Researcher: The target is a hemerythrin family protein from a Calditrichota bacterium.

Target sequence: MTFMPWKDEYSVGVQLFDDQHQKMFQFINDLNDAMMDVEEQAVLFAIIEGLIEYTKKHFKDEEDNLRRHCFSGLAEHEAEHQKLTKSVIDFSVENKNHDSSVTVKVMDFLYHWITDHILDSDKKYSEFLKGKEIIGDV

Starting minibinder sequence: MSEDRRKGLEIARAAIEYFKRRGDPKSKFIVELLEYMEKLLEKAPARDEEYLRWLREAAEYILYKHGKKLYEEVKRRQ

Co-folded model of the target and the binder:
């Protein structure tokens, strides 16, 4: 069973960002699969680190494109991104050499946060970016 | 209490006791996973039905894979 299946309602109308969001979901689903299989902590940690790095790339791509087009909500959007990034890094650092509870904590946090961020914050730029050039890669 | 919360807590608690008695490194790792899932099962709002179901299913799958005999006993009673 897929922990966080992609749903059409998550689309923000920008193909690049939809693809990036789906890749973030894939990292989370891979983490869930590894946790349920009770993989070694090093495997779980590697998936978490990959997710952190990809999230940073994705946030930068969003922010760069919103900045290029002078989106009025950029500062608020960046603040949301900073909160998520800090929380995930804090979890990773706090529990780097610890037990598997870090994995469940990260999963719990991301399950509740990422969908809310997409539906509430990312949707605010959907109409604004419609028809505008978007630069970046998946 | 939601059905997923009730069943999830029963599975998690039984599994925690079982794996604590084994004491090998993998069992200790499983206990740490399950103890945190137990906390979430206790605290998650009842309206978060999909999340409660995920917690129950994850605990069940871990026990099924690593303690199948106990899993079958608990499921038979539920």
């Amino acid at each position: 069973m897929t922990f966080m299946p992609w749903k059409d309602e998550y689309s923000v109308g920008v193909q690049l960002f939809d693809d990036q969001h789906q890749k973030m979901f894939q990292f989370i689903n891979d983490l869930n699969d590894a946790m349920m299989d009770v993989e070694e902590q090093a495997v779980l940690f590697a998936i978490i680190e990959g997710l952190i790095e990809y999230t940073k790339k994705h946030f930068k791509d969003e922010e760069d494109n919103l900045r290029r087009h002078c989106f009025s909500g950029l500062a608020e959007h960046e603040a949301e991104h900073q909160k998520l990034t800090k929380s995930v890094i804090d979890f990773s650092v706090e529990n780097k050499n610890h037990d598997s509870s870090v994995t469940v904590k990260v999963m719990d946090f991301l399950y509740h946060w990422i969908t809310d961020h997409i539906l509430d914050s990312d949707k605010k730029y959907s109409e604004f970016l419609k028809g505008k050039e978007i630069i970046g890669d998946v | 209490m939601s059905e997923d919360r009730r069943k999830g807590l029963e599975i998690a608690r039984a599994a925690i006791e079982y794996f604590k008695r084994r004491g090998d490194p993998k069992s200790k790792f499983i206990v740490e996973l399950l103890e945190y899932m137990e906390k979430l099962l206790e605290k998650a709002p009842a309206r978060d039905e999909e999340y409660l179901r995920w917690l129950r299913e994850a605990a069940e799958y871990i026990l099924y894979k690593h303690g199948k005999k106990l899993y079958e006993e608990v499921k038979r009673r539920q």

Modeller: All the structures and outcomes here are computer predictions, with nothing measured in a lab.

Researcher: The first trial is Trp54→Phe, in the binder's third helix. Would this variant bind better or worse than the starting design?

Modeller: Worse, by prediction. Trp54 rests against the target's Phe3 and Met107 and forms a hydrogen bond with its Asn32. Phenylalanine is still aromatic, but it is smaller and lacks the ring NH that can donate such a bond, which may explain the loss. The variant has no reliable placement on the target, so its contacts can't be read. Trp54 stays.

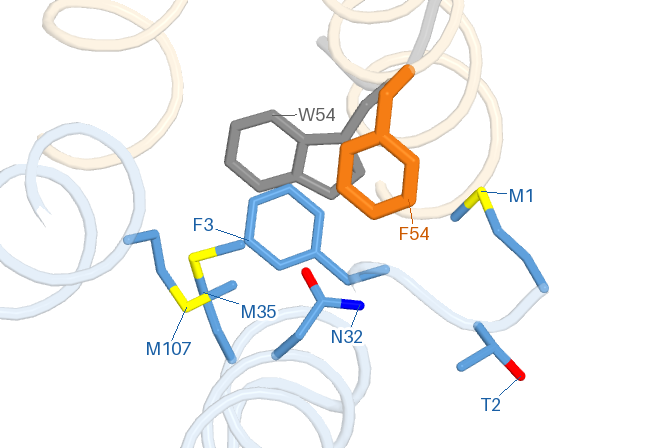
Trp54→Phe near the target's Phe3, Asn32 and Met107, with the old side chain in gray, the new one in orange and target residues in blue. Dashes in these pictures mark polar contacts in a single prediction; the text counts only contacts that most of the models share.

Researcher: Is binding worse or better with Tyr51→Arg/Lys65→Met, both in that same helix?

Modeller: It is predicted to be worse, again with no trustworthy bound structure. Tyr51 lies against the target's Asp108, Tyr111 and His112 and hydrogen-bonds to Asp108, while Lys65 forms a salt bridge with the target's Asp37. Arginine gives up the aromatic ring and methionine the positive charge. Either could be responsible, and neither is kept.

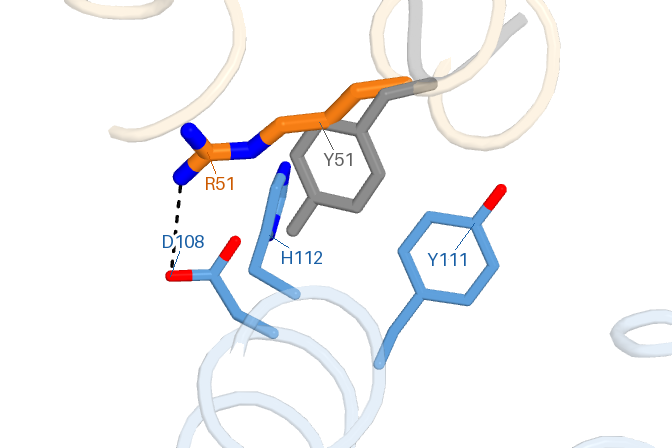
Tyr51→Arg beside the target's Asp108, Tyr111 and His112.

Researcher: With Tyr61→Gln, also in the third helix, is binding tightened or loosened?

Modeller: Tightened, going by the prediction. Tyr61 touches the target's Met36 and hydrogen-bonds to its Asp37. Glutamine keeps only the Met36 contact, but the binder's Trp54 now reaches the target's Met35, and its Ala58 reaches Met36. Perhaps the slimmer side chain lets the helix settle against those methionines. This becomes the best design so far.

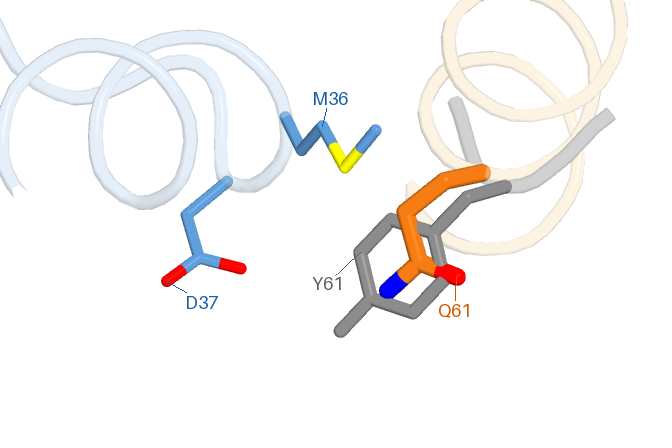
Tyr61→Gln next to the target's Met36 and Asp37.

Researcher: Would Leu33→His, in the second helix, bind better or worse than the best design so far?

Modeller: Neither; the prediction is about the same. Leucine sits against the target's Met35, whereas histidine leans on its Val104, and the binder's Ala58 loses touch with the target's Met36. It looks like an exchange of nonpolar partners with no net benefit, so Leu33 remains.

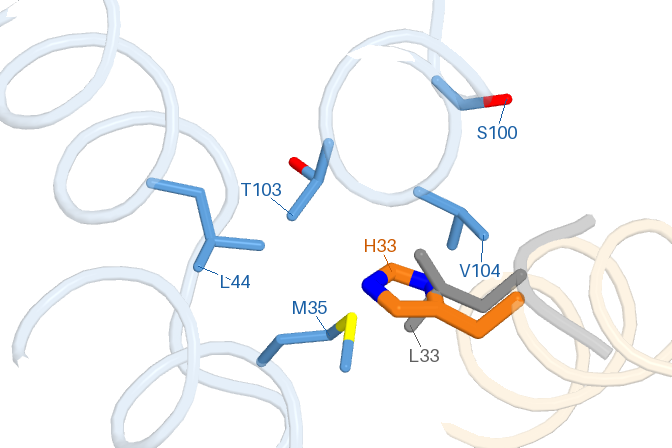
Leu33→His among the target's Met35, Ser100 and Val104.

Researcher: Is binding worse or better with Leu40→Pro, further along that helix?

Modeller: Far worse in the prediction, and the binder's position becomes uncertain. Leu40 rests against the target's Asp108. Proline has no backbone NH for helical hydrogen bonding and tends to kink a helix, so the harm probably extends beyond that contact to the shape of the binding face. Leucine stays.

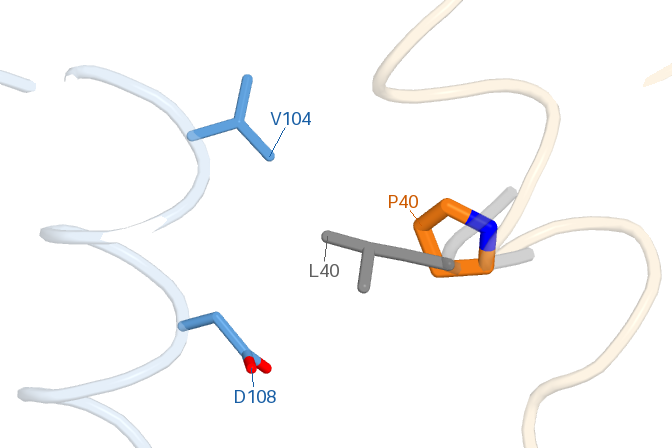
Leu40→Pro near the target's Val104 and Asp108.

Researcher: Does Tyr36→Glu, in the second helix, tighten or loosen binding?

Modeller: The modelled binding tightens. Tyrosine covers the target's Ser101, Val104 and Lys105, and glutamate keeps the last two. A negative charge near Lys105 is plausibly favorable, although no salt bridge appears. Glu36 joins Gln61 in the best design so far.

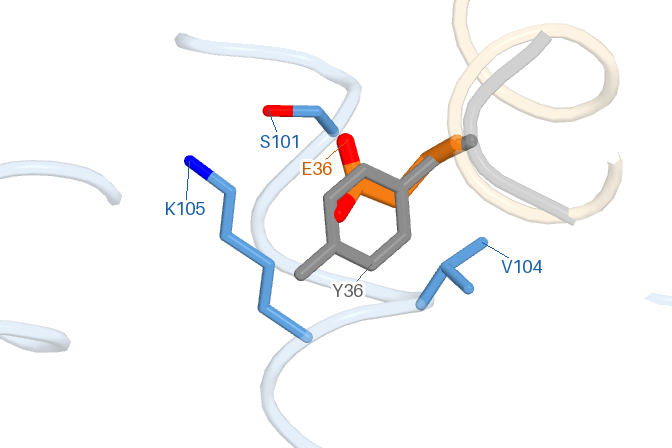
Tyr36→Glu facing the target's Ser101, Val104 and Lys105.

Researcher: Would the Ile30→Glu variant, changed earlier in that helix, bind better or worse?

Modeller: Far worse, as computed. Both side chains touch Val38, in a target loop, but glutamate brings a charge to a nonpolar partner. The binder's Lys26 and Ile62 both lose Val38, and although its Leu33 gains the target's Val104, its Glu32 ends up near the similarly charged target Asp99. The likely lesson is that Val38 needs hydrophobic cover. Ile30 is retained.

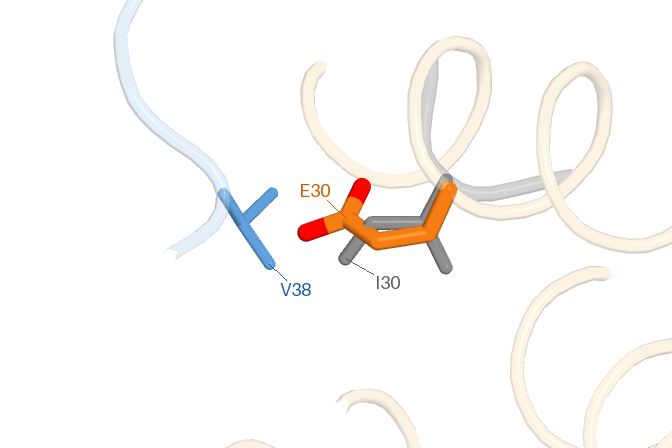
Ile30→Glu beside the target's Val38.

Researcher: Is binding worse or better with Ala58→Asn, in the third helix?

Modeller: Predicted binding is far worse, with no dependable arrangement of the complex. Alanine's methyl group sits against the target's Met36. Asparagine is larger, polar and less comfortable in a helix, so I suspect it fits poorly in this close, nonpolar spot. Ala58 stays.

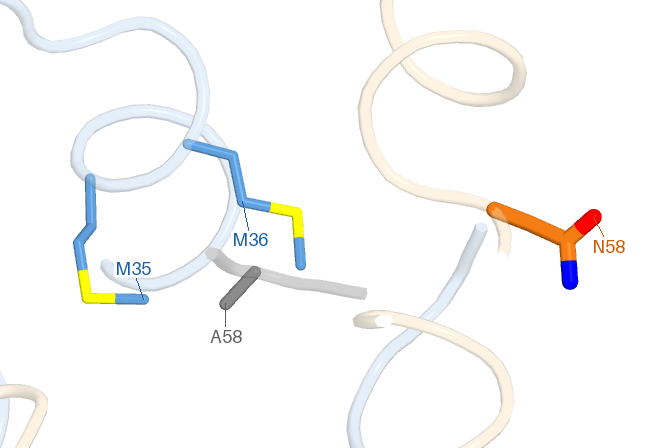
Ala58→Asn, laid onto the earlier design's pose, near the target's Met35 and Met36.

Researcher: With Phe29→Ile/Leu33→His, both in the second helix, is binding tightened or loosened?

Modeller: Tightened, according to the model. Phe29 spans the target's Val38, Gln41, Leu44 and Ser100, while isoleucine touches only Val38. His33 keeps leucine's contact with the target's Met35, adds Ser100 and Thr103, and hydrogen-bonds to the Ser100 backbone. The binder's Glu32 also bonds to that backbone, despite lying near the target's Asp99, and the binder's Glu50 forms a salt bridge with the target's Lys7. The binder's Ile62 loses Val38.

Researcher: Which substitution accounts for that?

Modeller: They can't be separated. The smaller residue at 29 may give histidine room to reach Ser100, but Ile29 is untested alone, and the earlier neutral histidine trial lacked Glu36. Both are carried forward.

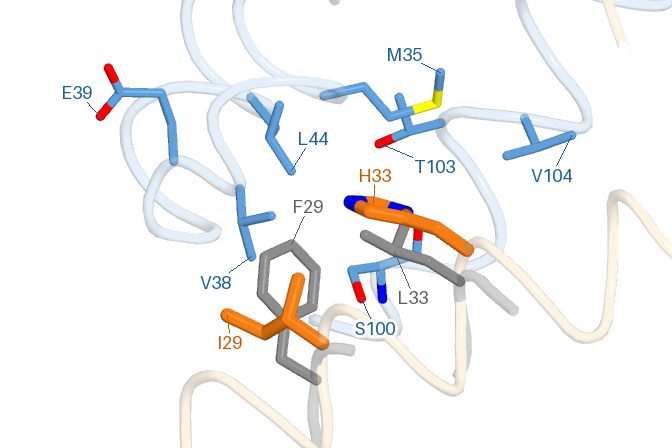
Phe29→Ile/Leu33→His among the target's Met35, Val38, Leu44, Ser100 and Thr103.

Researcher: Would Ala58→Met bind better or worse than the best design so far?

Modeller: Worse, the model suggests. Alanine now only grazes the target's Met1, Met35 and Met36, and methionine makes fuller contact with its Phe3 and Met35. However, the binder loses the hydrogen bonds from Trp54 to the target's Asn32 and from Glu32 to the Ser100 backbone, along with Tyr51's packing against Asp108. The added bulk seems to disturb the fit elsewhere, so alanine is kept.

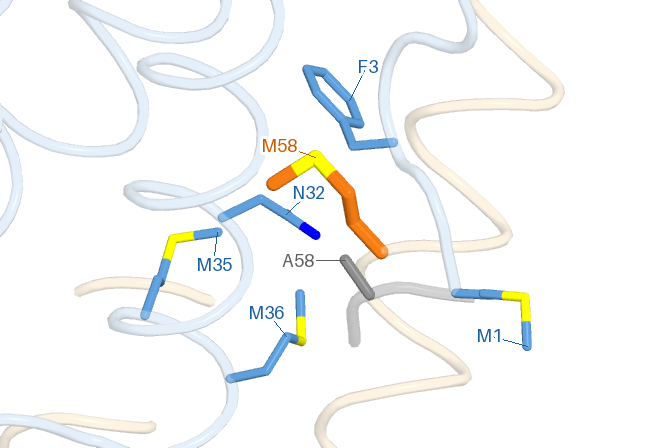
Ala58→Met near the target's Met1, Phe3, Met35 and Met36.

Researcher: Is binding worse or better with Trp54→Phe/His66→Asn, both in the third helix?

Modeller: Neither; predicted binding is essentially unchanged. Phe54 lies against the target's Met1, Phe3 and Asn32, without tryptophan's Asn32 hydrogen bond or Met107 contact, and the binder's Tyr51 picks up Phe3. His66 bonds to the backbone of the target's Met36 and rests on its Val38, whereas asparagine just brushes Val38. The substitutions could each be harmless or could offset one another. The pair is not adopted.

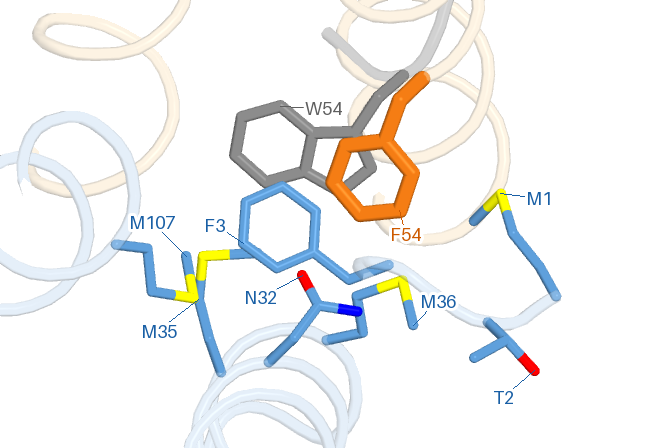
Trp54→Phe near the target's Met1, Phe3, Asn32 and Met107.

Researcher: With Glu36→Lys, back in the second helix, is binding tightened or loosened?

Modeller: Greatly loosened, in the prediction. Lysine touches the target's Val104 and Lys105 just as glutamate does, but it puts one positive charge beside another. The binder's Glu32 also moves away from the target's Asp99 and loses its Ser100 backbone bond, and the binder's His33 loses packing against Ser100. With glutamate ahead of both tyrosine and lysine, charge looks like the deciding property. Glu36 stays.

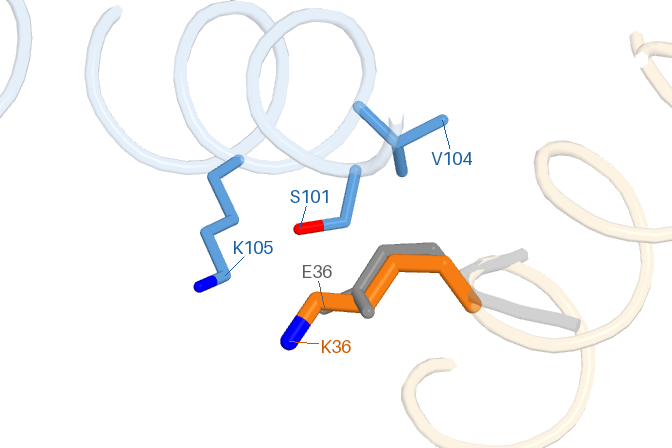
Glu36→Lys facing the target's Ser101, Val104 and Lys105.

Researcher: Would the His33→Arg variant bind better or worse?

Modeller: It is expected to bind far worse. Histidine fits among the target's Met35, Ser100 and Thr103. Arginine keeps Met35, bonds to its backbone and touches Val104, but gives up Thr103 and Ser100, including the hydrogen bond there. Since leucine also does reasonably well without those contacts, arginine's length and charge may be the real trouble in this partly nonpolar site. His33 remains.

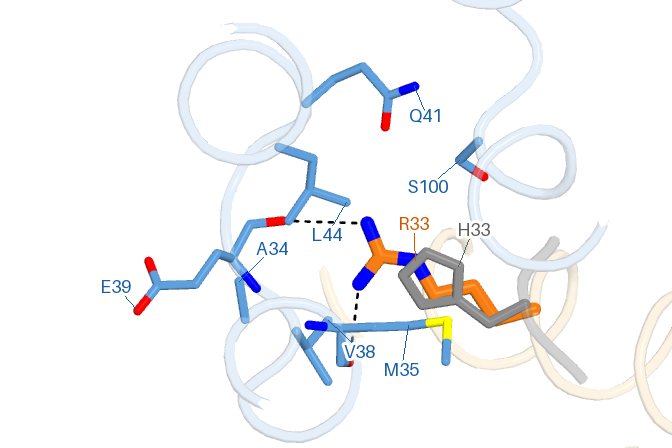
His33→Arg near the target's Met35, Val38 and Ser100.

Researcher: Is binding worse or better with His66→Asn alone?

Modeller: Better, as modelled. Asparagine gives up histidine's bond to the backbone of the target's Met36 and hardly reaches Val38, while the binder's Ile29 gains the target's Gln41. Those contacts don't really explain the improvement. It does suggest that Phe54 cancels a benefit from Asn66 when the two are paired. Asn66 enters the best design so far.

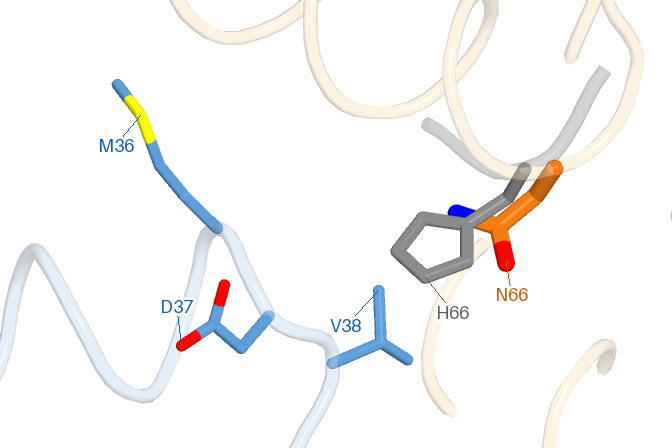
His66→Asn beside the target's Met36, Asp37 and Val38.

Researcher: Does Trp54→Phe/Ala58→Met tighten or loosen binding?

Modeller: It loosens predicted binding by a large margin. Trp54 touches the target's Met1, Phe3 and Met107 and bonds to its Asn32; phenylalanine keeps only Phe3 and adds Tyr111. Met58 presses on the target's Phe3 and Met35, where alanine skims Met35 and Met36. The binder's Ile62 gains Met36, but its Ile29 loses Gln41. Shrinking one side chain evidently fails to make up for enlarging its neighbor a helical turn away, and both are dropped.

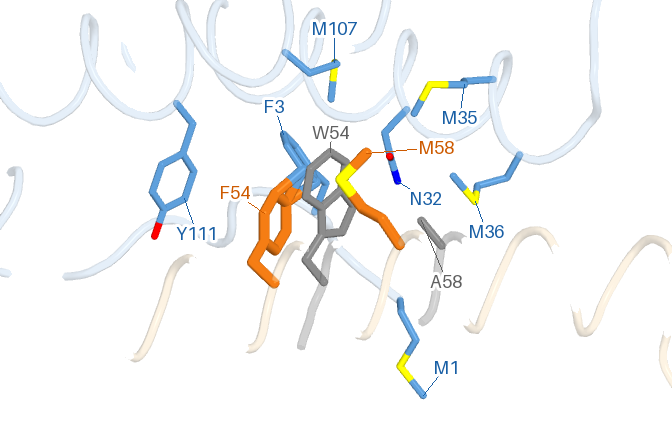
Trp54→Phe/Ala58→Met among the target's Phe3, Asn32, Met35, Met107 and Tyr111.

Researcher: Would Glu57→Asp, in the third helix, bind better or worse than the best design so far?

Modeller: Neither; it is computed to bind about as well. Glutamate only brushes the target's Met1, and the shorter aspartate has no consistent partner. The charge is preserved and there is little contact to lose, which probably explains the tolerance. Glu57 stays.

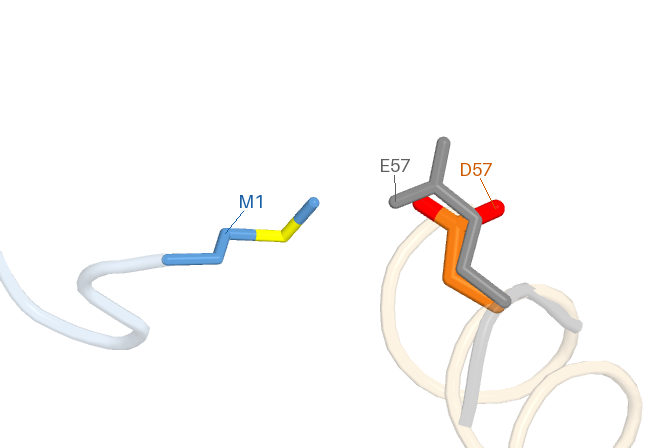
Glu57→Asp near the target's Met1.

Researcher: Is binding worse or better with Ala58→Met alone, now that Asn66 is present?

Modeller: Worse, by prediction. Methionine rests on the target's Met35, which alanine only grazes along with Met36, but the binder's Ile29 loses the target's Gln41 and its His33 loses Thr103. Again a larger residue here appears to cost contacts elsewhere. The drop is smaller than with Phe54 included, which also argues for tryptophan. Alanine remains.

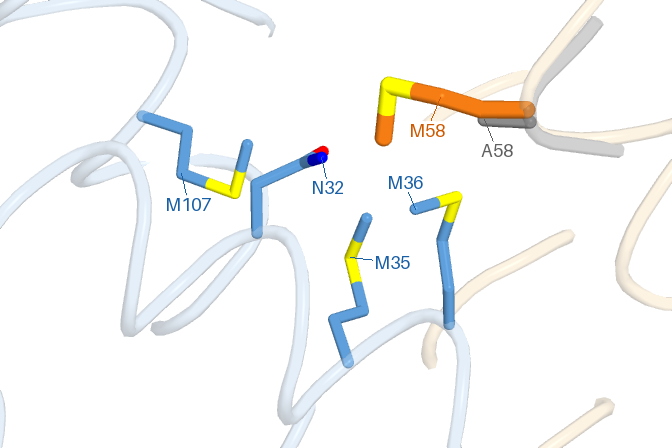
Ala58→Met near the target's Asn32, Met35, Met36 and Met107.

Researcher: Which design is best overall?

Modeller: The one carrying Phe29→Ile/Leu33→His/Tyr36→Glu/Tyr61→Gln/His66→Asn. It is predicted to bind far better than the starting design, with a confidently modelled interface.

Final sequence: MSEDRRKGLEIARAAIEYFKRRGDPKSKIIVEHLEEMEKLLEKAPARDEEYLRWLREAAEQILYKNGKKLYEEVKRRQ

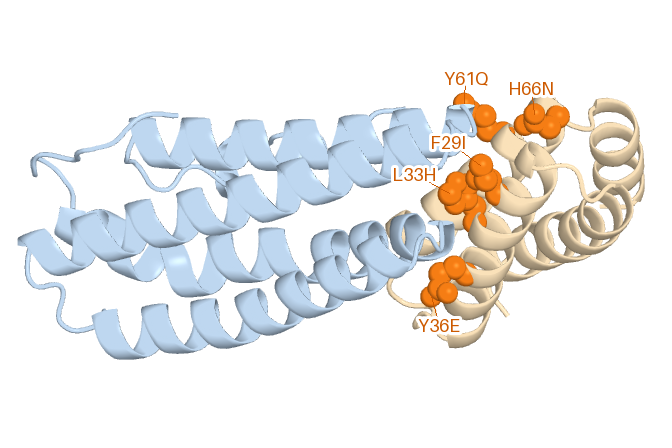
The whole final complex, with the target in pale blue, the binder in pale orange and the side chains that differ from the start as orange spheres.

Researcher: What does this target want from a binder?

Modeller: The predictions favor two helices covering its nonpolar residues, supported by well-placed polar groups. On the binder's second helix, Lys26, Ile29 and Ile30 cover the target's Val38, and position 30 appears to need a hydrophobic side chain. His33, favored together with Ile29, fits against the target's Met35, Ser100 and Thr103, while the binder's Glu32 hydrogen-bonds to Ser100. The binder's Met37 covers the target's Met35 and Val104, and its Leu40 meets Asp108. Position 36 does best with a negative charge facing the target's Lys105.

On the third helix, the predictions favor tryptophan at 54, spanning the target's Met1, Phe3 and Met107 and bonding to Asn32. They also favor a small alanine at 58, and glutamine at 61 and asparagine at 66 over the original rings. Tyr51, bonded to the target's Asp108, and Lys65, paired with its Asp37, look worth keeping, though they are tested only together. Position 57 accepts either acidic residue.

The changes predicted to hurt are glutamate at 30, arginine at 33, lysine at 36, proline at 40, phenylalanine at 54, and asparagine or methionine at 58. A side chain that gains contacts can still weaken predicted binding if it disturbs the fit of the others.